Nanobody variants against a cold-shock domain protein

The binder covered a patch of β-strands and adjoining loops on a cold-shock domain (CSD) protein from the PVC group of bacteria. On this surface, exposed aromatic rings and valines lay beside charges of both signs. All structures and outcomes described here were computed predictions, untested by experiment.

Target sequence: MPTGRVKWFDPKKGYGFIVGEAGQDVFVHYTSIQGEGFRALKDGETVTYELVKGQKGDQAKNVIRGRDTSAGPEPSTGPEESSAPTSSC

Starting nanobody: QVQLVESGGALVQPGGSLRLSCAASGRTFSDLYFRWYRQAPGKEREWVAYISRGSIYILYEDSVKGRFTISRDDARNTVYLQMNSLKPEDTAVYYCAADEPSGLEIVYYWGQGTQVTVSS

In silico complex, binder last:
Amino acid sequence: MPTGRVKWFDPKKGYGFIVGEAGQDVFVHYTSIQGEGFRALKDGETVTYELVKGQKGDQAKNVIRGRDTSAGPEPSTGPEESSAPTSSC
Amino acid sequence: QVQLVESGGALVQPGGSLRLSCAASGRTFSDLYFRWYRQAPGKEREWVAYISRGSIYILYEDSVKGRFTISRDDARNTVYLQMNSLKPEDTAVYYCAADEPSGLEIVYYWGQGTQVTVSS
């Protein structure tokens, strides 16, 4: 599934656009955002989505927030120990 | 509407640097989203970089990451593309493009382009 970044999203209108991997604008409607609660996106947020060609242009479906959102070091879960091996407190 | 004028294109040697400018007029600059595109002879136009309004988010095409930097100066209504470590394959006409947040239709504004040539 393609990865993109949120261009803008208007929670009052319930839609916005994602910038895809090739710099293209992809329409997103709030009903296509997966997850619970208030379905909104933040500017610059990383998302994964299905690209669908519609009559009005490219659309995003099954939009998943937060995938590949490591803007900096992000702790990995799994077997990583919490104590740094060389770092003393 | 919005008028965009690119400038700064030149002939440079490989490994050189160049800064392109895109002056925007006609609408509130701070509401605009900007992109740089380029088109090499005989090729399709390709996206190079993107900068959101407020400089909140910036994207680059993979081949220019780490070499090119897009920025904007809202006080001067100008977008820049700083190009470092230039290569012959960067030779192209570079276009500035803008759009604004609006309804369901995106209106794209395009400049006339500025020629960048990277050659010995």
């Amino acid at each position: 599934m393609p990865t993109g970044r949120v261009k803008w999203f208007d929670p009052k209108k319930g839609y916005g656009f994602i910038v895809g991997e090739a710099g293209q604008d992809v329409f997103v409607h709030y009903t296509s955002i997966q997850g619970e609660g208030f379905r909104a996106l933040k500017d610059g947020e990383t998302v994964t989505y299905e690209l669908v060609k519609g009559q009005k242009g490219d659309q995003a479906k099954n939009v998943i927030r937060g995938r590949d959102t490591s803007a900096g070091p992000e702790p990995s879960t799994g077997p990583e120990e919490s104590s740094a091996p060389t770092s003393s407190c | 509407q919005v008028q965009l004028v690119e400038s700064g294109g030149a002939l440079v040697q490989p490994g050189g640097s160049l800064r392109l400018s895109c002056a925007a007029s006609g609408r509130t600059f701070s509401d605009l989203y900007f992109r740089w595109y380029r088109q090499a002879p005989g090729k399709e136009r390709e996206w190079v970089a993107y900068i959101s309004r407020g400089s909140i988010y910036i994207l680059y095409e993979d081949s220019v990451k780490g070499r090119f930097t897009i920025s904007r100066d809202d006080a001067r209504n100008t977008v820049y593309l700083q190009m470092n470590s230039l290569k012959p394959e960067d030779t192209a006409v570079y276009y500035c493009a803008a759009d604004e947040p609006s309804g369901l239709e995106i209106v794209y504004y395009w400049g006339q382009g500025t020629q960048v040539t990277v050659s010995s």

Residues are numbered sequentially along each chain, not by an antibody scheme. At the start, the binder's CDR3 lay across target Trp8, Tyr15, Phe17 and Phe27, while CDR2 covered Arg5, Val19 and Gly44. CDR1 and CDR3 both reached target Lys7 and Asp25. Each design was made from, and compared with, the best one so far, called the baseline.

Design 1. After Y50F, the binder was predicted to hold the target more loosely than the baseline did. Tyr50 in CDR2 had rested against target Val19, and the variant could not be placed with confidence. Phenylalanine lacks only the hydroxyl, so that packing contact did not explain the loss.

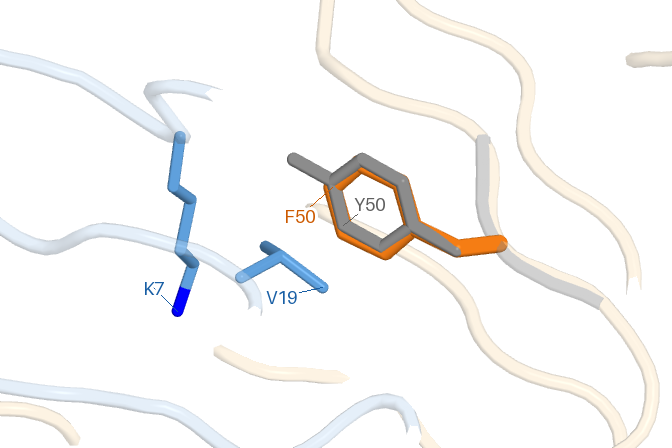
Y50F laid onto the earlier pose near target Lys7 and Val19, with the old side chain gray, the new one orange and target residues blue. The close-ups each come from a single predicted structure, whose polar contacts are dashed; the text counts only contacts that most of the models share.

Design 2. Modelling suggested that Y33D hindered recognition of the target. Tyr33 in CDR1 had lain against target Lys7 and Trp8, and no reliable pose emerged with aspartate. Although an acid can pair with lysine, this short side chain probably could not replace the ring's broad packing surface.

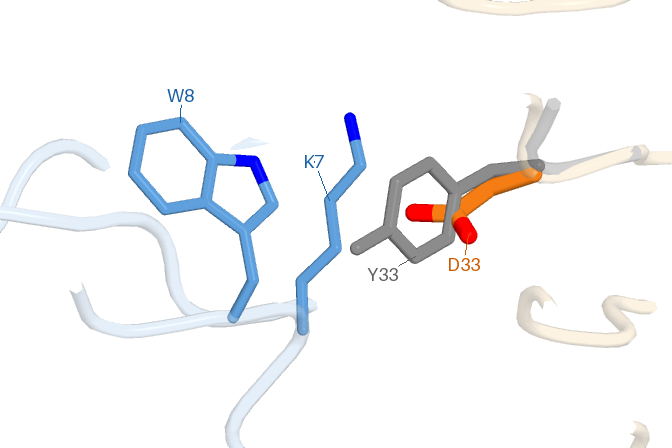
Y33D laid onto the earlier pose, with target Lys7 and Trp8.

Design 3. With Y50E, engagement of the target was expected to be impaired. The CDR2 ring that had covered target Val19 was gone, and the binder's placement became uncertain. A carboxylate is costly to shield from water and probably suited this nonpolar neighbour poorly.

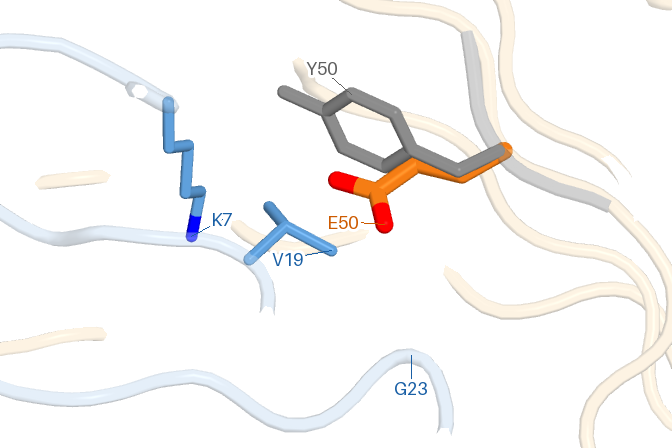
Y50E laid onto the earlier pose, with target Lys7, Val19 and Gly23.

Design 4. After P101V, the binder's predicted hold was about as tight as the baseline's. Proline and valine at this CDR3 position both leaned on target Trp8, suggesting that either compact hydrocarbon could serve against the indole ring. Pro101 was kept.

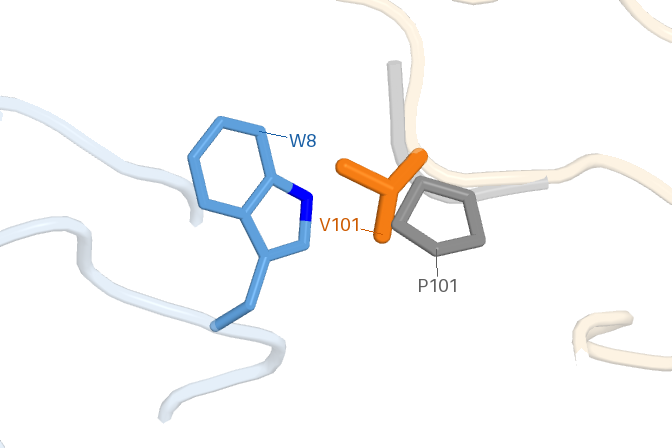
P101V beside target Trp8, with the old binder laid onto the new pose.

Design 5. The model indicated that L59I/Y108F hindered recognition. Leu59 in CDR2 had touched target Arg5 and Val19, while Tyr108 in CDR3 had hydrogen-bonded to target Asp25. The variant had no dependable pose. Phenylalanine cannot make that bond and isoleucine branches differently from leucine, so either mutation could have been responsible.

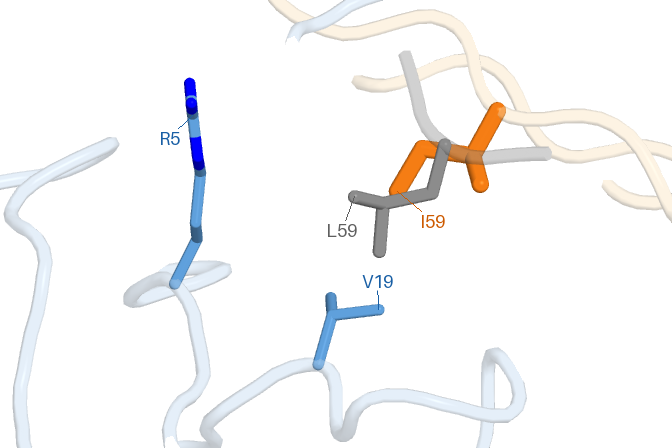
L59I with target Arg5 and Val19.

Design 6. When the binder took on Y33F/I106M, its predicted engagement was impaired. Binder Tyr33 had met target Lys7 and Trp8, and Ile106 in CDR3 had met target Phe17 and Asp25. Both mutations were conservative, yet the complex became uncertain, and the effects of a missing hydroxyl and a more flexible side chain could not be separated.

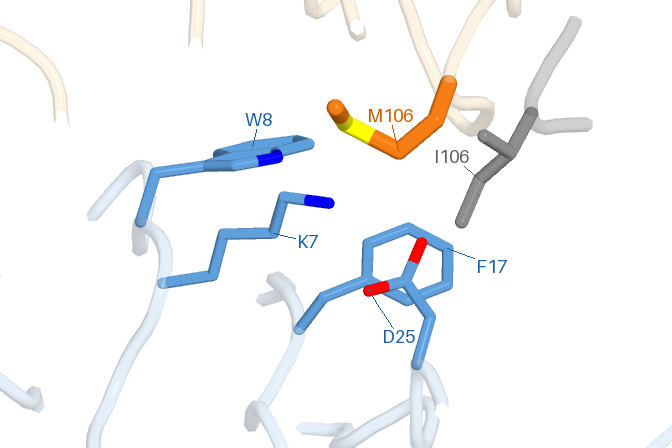
I106M with target Lys7, Trp8, Phe17 and Asp25.

Design 7. After Y108K, the computed hold was looser than the baseline's. Lysine might in principle have replaced the tyrosine's hydrogen bond to target Asp25 with a salt bridge, but no convincing arrangement appeared. The rigid ring may have positioned its donor in a way that a flexible chain could not.

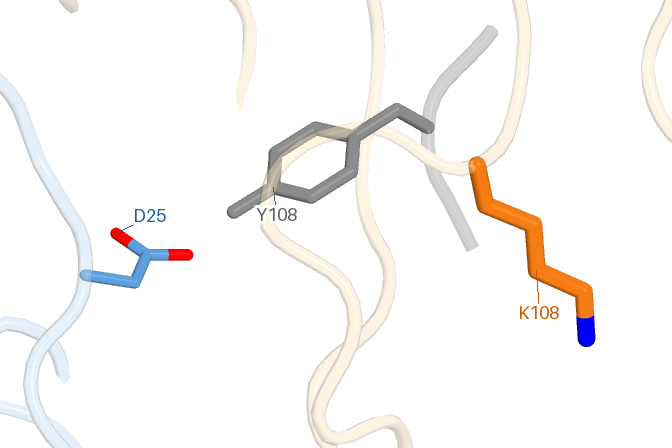
Y108K with target Asp25.

Design 8. Modelling suggested that Y57F enhanced recognition. Tyr57 in CDR2 had contacted target Arg5 and Gly44, whereas Phe57 also reached Val6, Lys7 and Val19. Elsewhere, binder Tyr33 gained a hydrogen bond to the backbone of target Lys7, and binder Arg53 formed a salt bridge with target Asp43. Without its hydroxyl, the ring apparently settled more snugly against the strands. This design became the baseline.

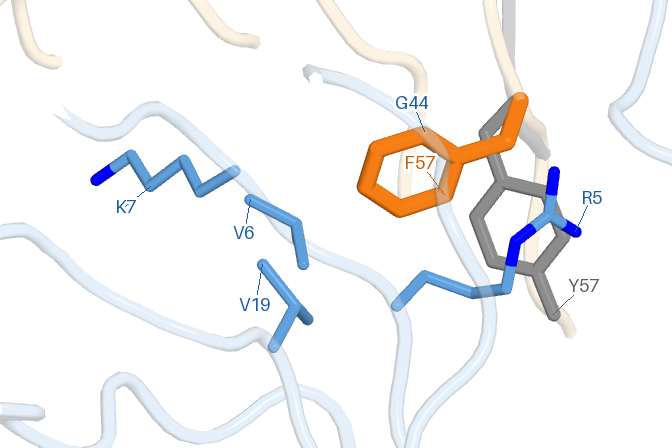
Y57F with target Arg5, Val6, Lys7, Val19 and Gly44, the old binder laid onto the new pose.

Design 9. With S102G, engagement was expected to be preserved. Ser102 in CDR3 had only grazed target Trp8, and glycine did the same, so the side chain seemed to contribute little. The mutation was not carried into the next design.

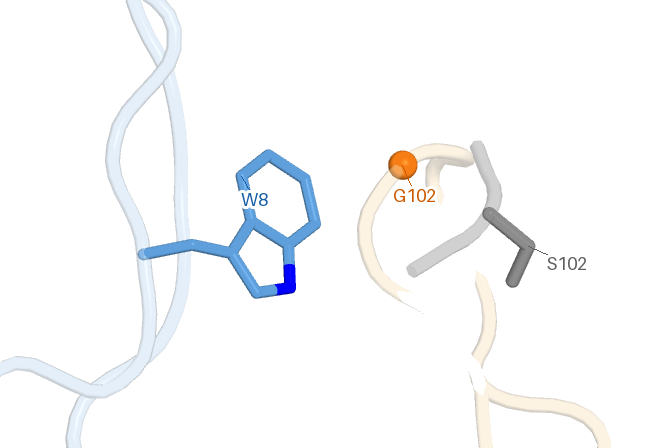
S102G with target Trp8.

Design 10. After Y108D, the binder was predicted to hold on far more loosely than the baseline did. The hydrogen-bond donor facing target Asp25 had become another acid, and the binder found no clear placement. Repulsion between carboxylates probably compounded the loss of the bond.

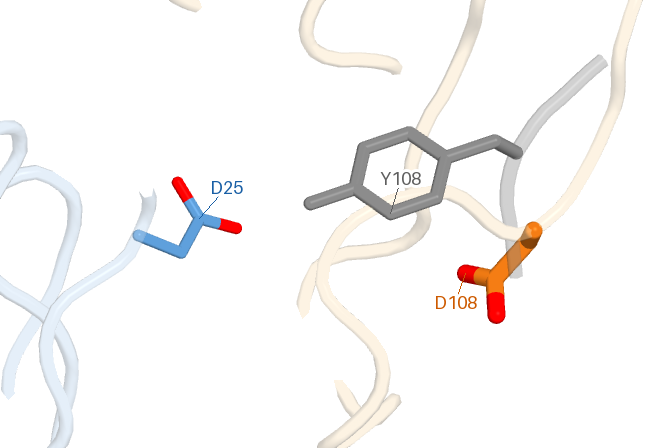
Y108D with target Asp25.

Design 11. The model indicated that Y50F/L104Y enhanced recognition. Binder Phe50 still covered target Val19, and Tyr104 in CDR3 lay against target Tyr15 and Phe27, as leucine had. An aromatic side chain plausibly suited those rings, and Y50F alone had fared worse in design 1. That comparison preceded Y57F, however, so neither mutation could be given sole credit. Both entered the baseline.

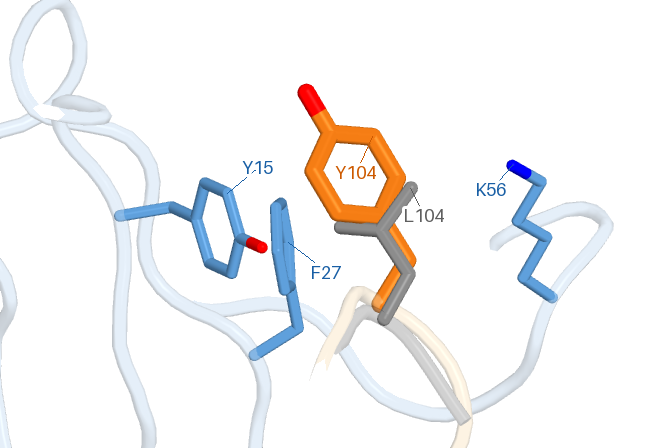
L104Y with target Tyr15, Phe27 and Lys56.

Design 12. When the binder took on G103M, its computed engagement was severely impaired. Gly103 in CDR3 had skimmed target Trp8, Tyr15 and Phe17, and methionine left the pose unresolved. There may have been no room for a side chain, or the loop may have needed a backbone shape that glycine adopts most easily.

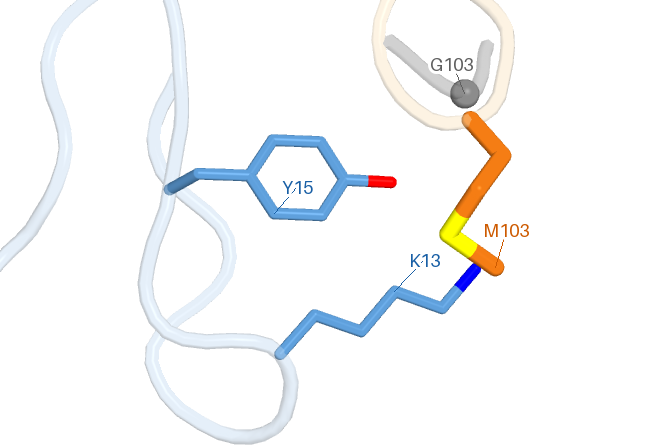
G103M laid onto the earlier pose, with target Lys13 and Tyr15.

Design 13. After R35S/S102T, the predicted hold was far looser than the baseline's. Despite lying near the like charge of target Lys7, Arg35 in CDR1 had formed a salt bridge with target Asp25 and a hydrogen bond to the Gly23 backbone. Binder Ser102 had merely brushed target Trp8. Losing arginine seemed the likelier cause, but with no trustworthy pose and both mutations made together, threonine could not be excluded.

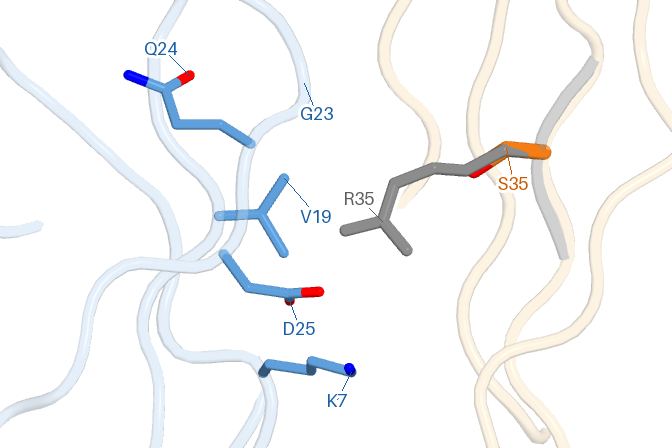
R35S laid onto the earlier pose, with target Lys7, Val19, Gly23, Gln24 and Asp25.

Design 14. Modelling suggested that F57Y greatly hindered recognition. The restored tyrosine stayed against target Arg5 and Gly44 and hydrogen-bonded to the backbone of Val6 and Lys7, while binder Leu59 regained contact with target Arg5. However, the ring's packing against target Val6, Lys7 and Val19 was lost. The new bonds apparently did not repay that loss and the cost of removing water from the hydroxyl. Phe57 stayed.

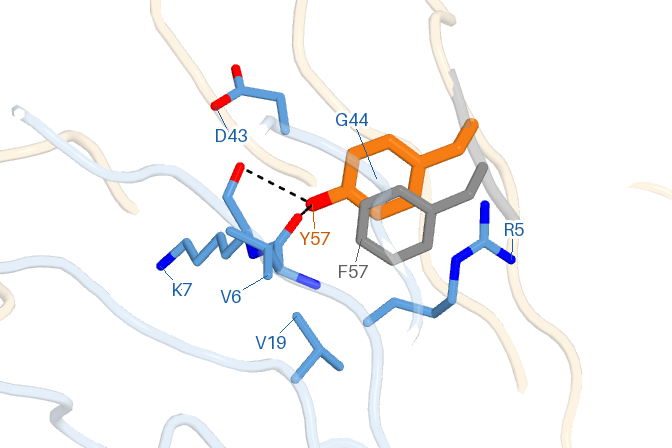
F57Y with target Arg5, Val6, Lys7, Val19, Asp43 and Gly44.

Design 15. With S102G, now made alongside Phe50 and Tyr104, engagement was expected to be enhanced. Serine had lightly touched target Trp8, and glycine also brushed Lys13 and Tyr15. Such faint contacts hardly explained the gain. Since the same mutation had been neutral in design 9, a more pliable loop may have helped only in the newer background. This design became the baseline.

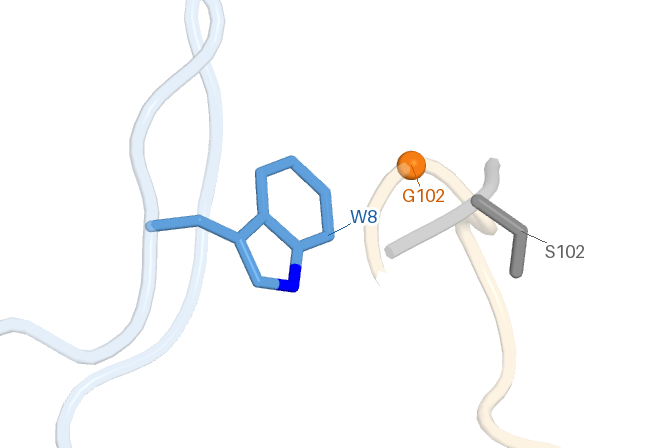
S102G beside target Trp8, with the old binder laid onto the new pose.

Design 16. After Y33L/I58S, the modelled hold was looser than the baseline's. Binder Leu33 still touched target Lys7 but lacked tyrosine's backbone hydrogen bond and its packing against Trp8. Position 58 in CDR2 made no consistent target contact before or after. Elsewhere, binder Phe50 reached target Lys7 and the Gly102 backbone bonded to target Tyr15, while binder Phe57 left target Val19 and binder Asp99 no longer lay close to target Asp25. The losses at position 33 offered a plausible reason, although Ser58 could have acted indirectly.

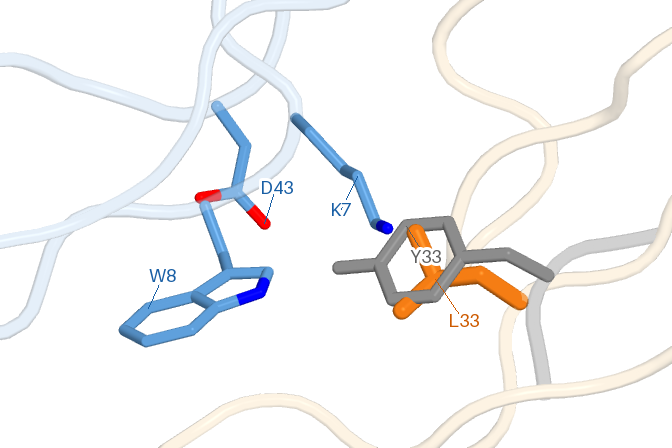
Y33L with target Lys7, Trp8 and Asp43.

Design 17. The model indicated that R35E/I106Q strongly hindered recognition. An acid replaced the arginine that had bonded to target Asp25 and Gly23, and a polar amide replaced the isoleucine lying against target Phe17 and Asp25. No well-defined complex emerged. Charge repulsion and poorer nonpolar packing could each have contributed.

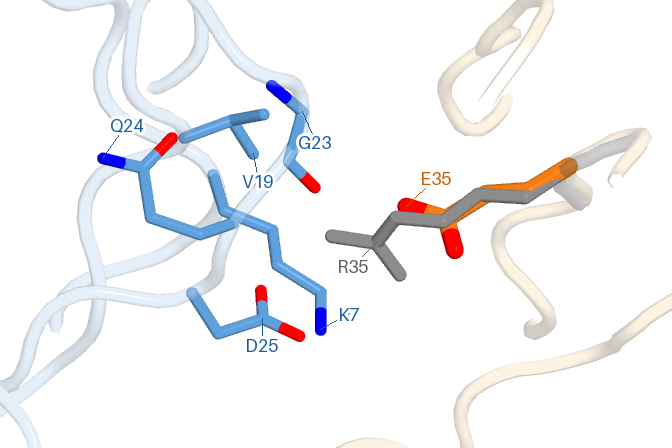
R35E laid onto the earlier pose, with target Lys7, Val19, Gly23, Gln24 and Asp25.

The best overall was design 15, which carried Y50F/Y57F/S102G/L104Y. It ranked far above the starting nanobody, and its interface was predicted with confidence.

Final nanobody: QVQLVESGGALVQPGGSLRLSCAASGRTFSDLYFRWYRQAPGKEREWVAFISRGSIFILYEDSVKGRFTISRDDARNTVYLQMNSLKPEDTAVYYCAADEPGGYEIVYYWGQGTQVTVSS

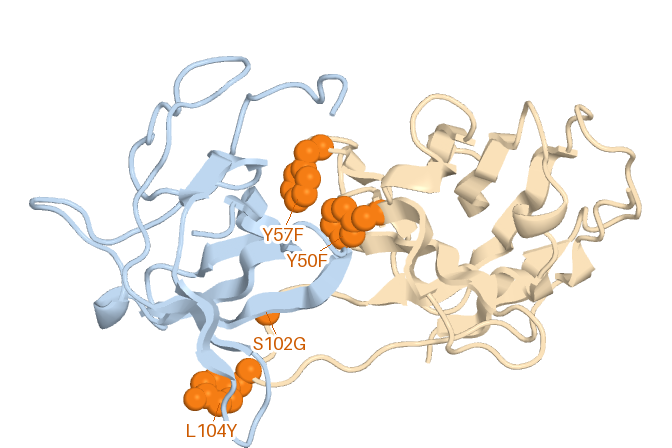
The whole final complex, with the target pale blue, the binder pale orange and the side chains that differ from the start as orange spheres.

The predictions favored a binder that covered the target's nonpolar surface with rings. The clearest case was Phe57, against target Arg5, Val6, Lys7, Val19 and Gly44. The best design also placed Tyr33 on target Lys7 and Trp8, Tyr104 on Tyr15 and Phe27, and Phe50 on Val19, although Phe50 and Tyr104 were supported only as a pair. In CDR3, proline or valine served at 101, Ile106 covered target Phe17, and glycine was favored at 103 and, in the final background, at 102.

The favored polar arrangement set binder Arg35 and Tyr108 against target Asp25, binder Asp99 against target Lys7, and binder Arg53 against target Asp43. The predictions argued against acids at binder positions 33, 50 and 108, lysine at 108, a bulky methionine at 103, both combinations that removed Arg35, and a hydroxyl on the ring at 57, even when it made hydrogen bonds.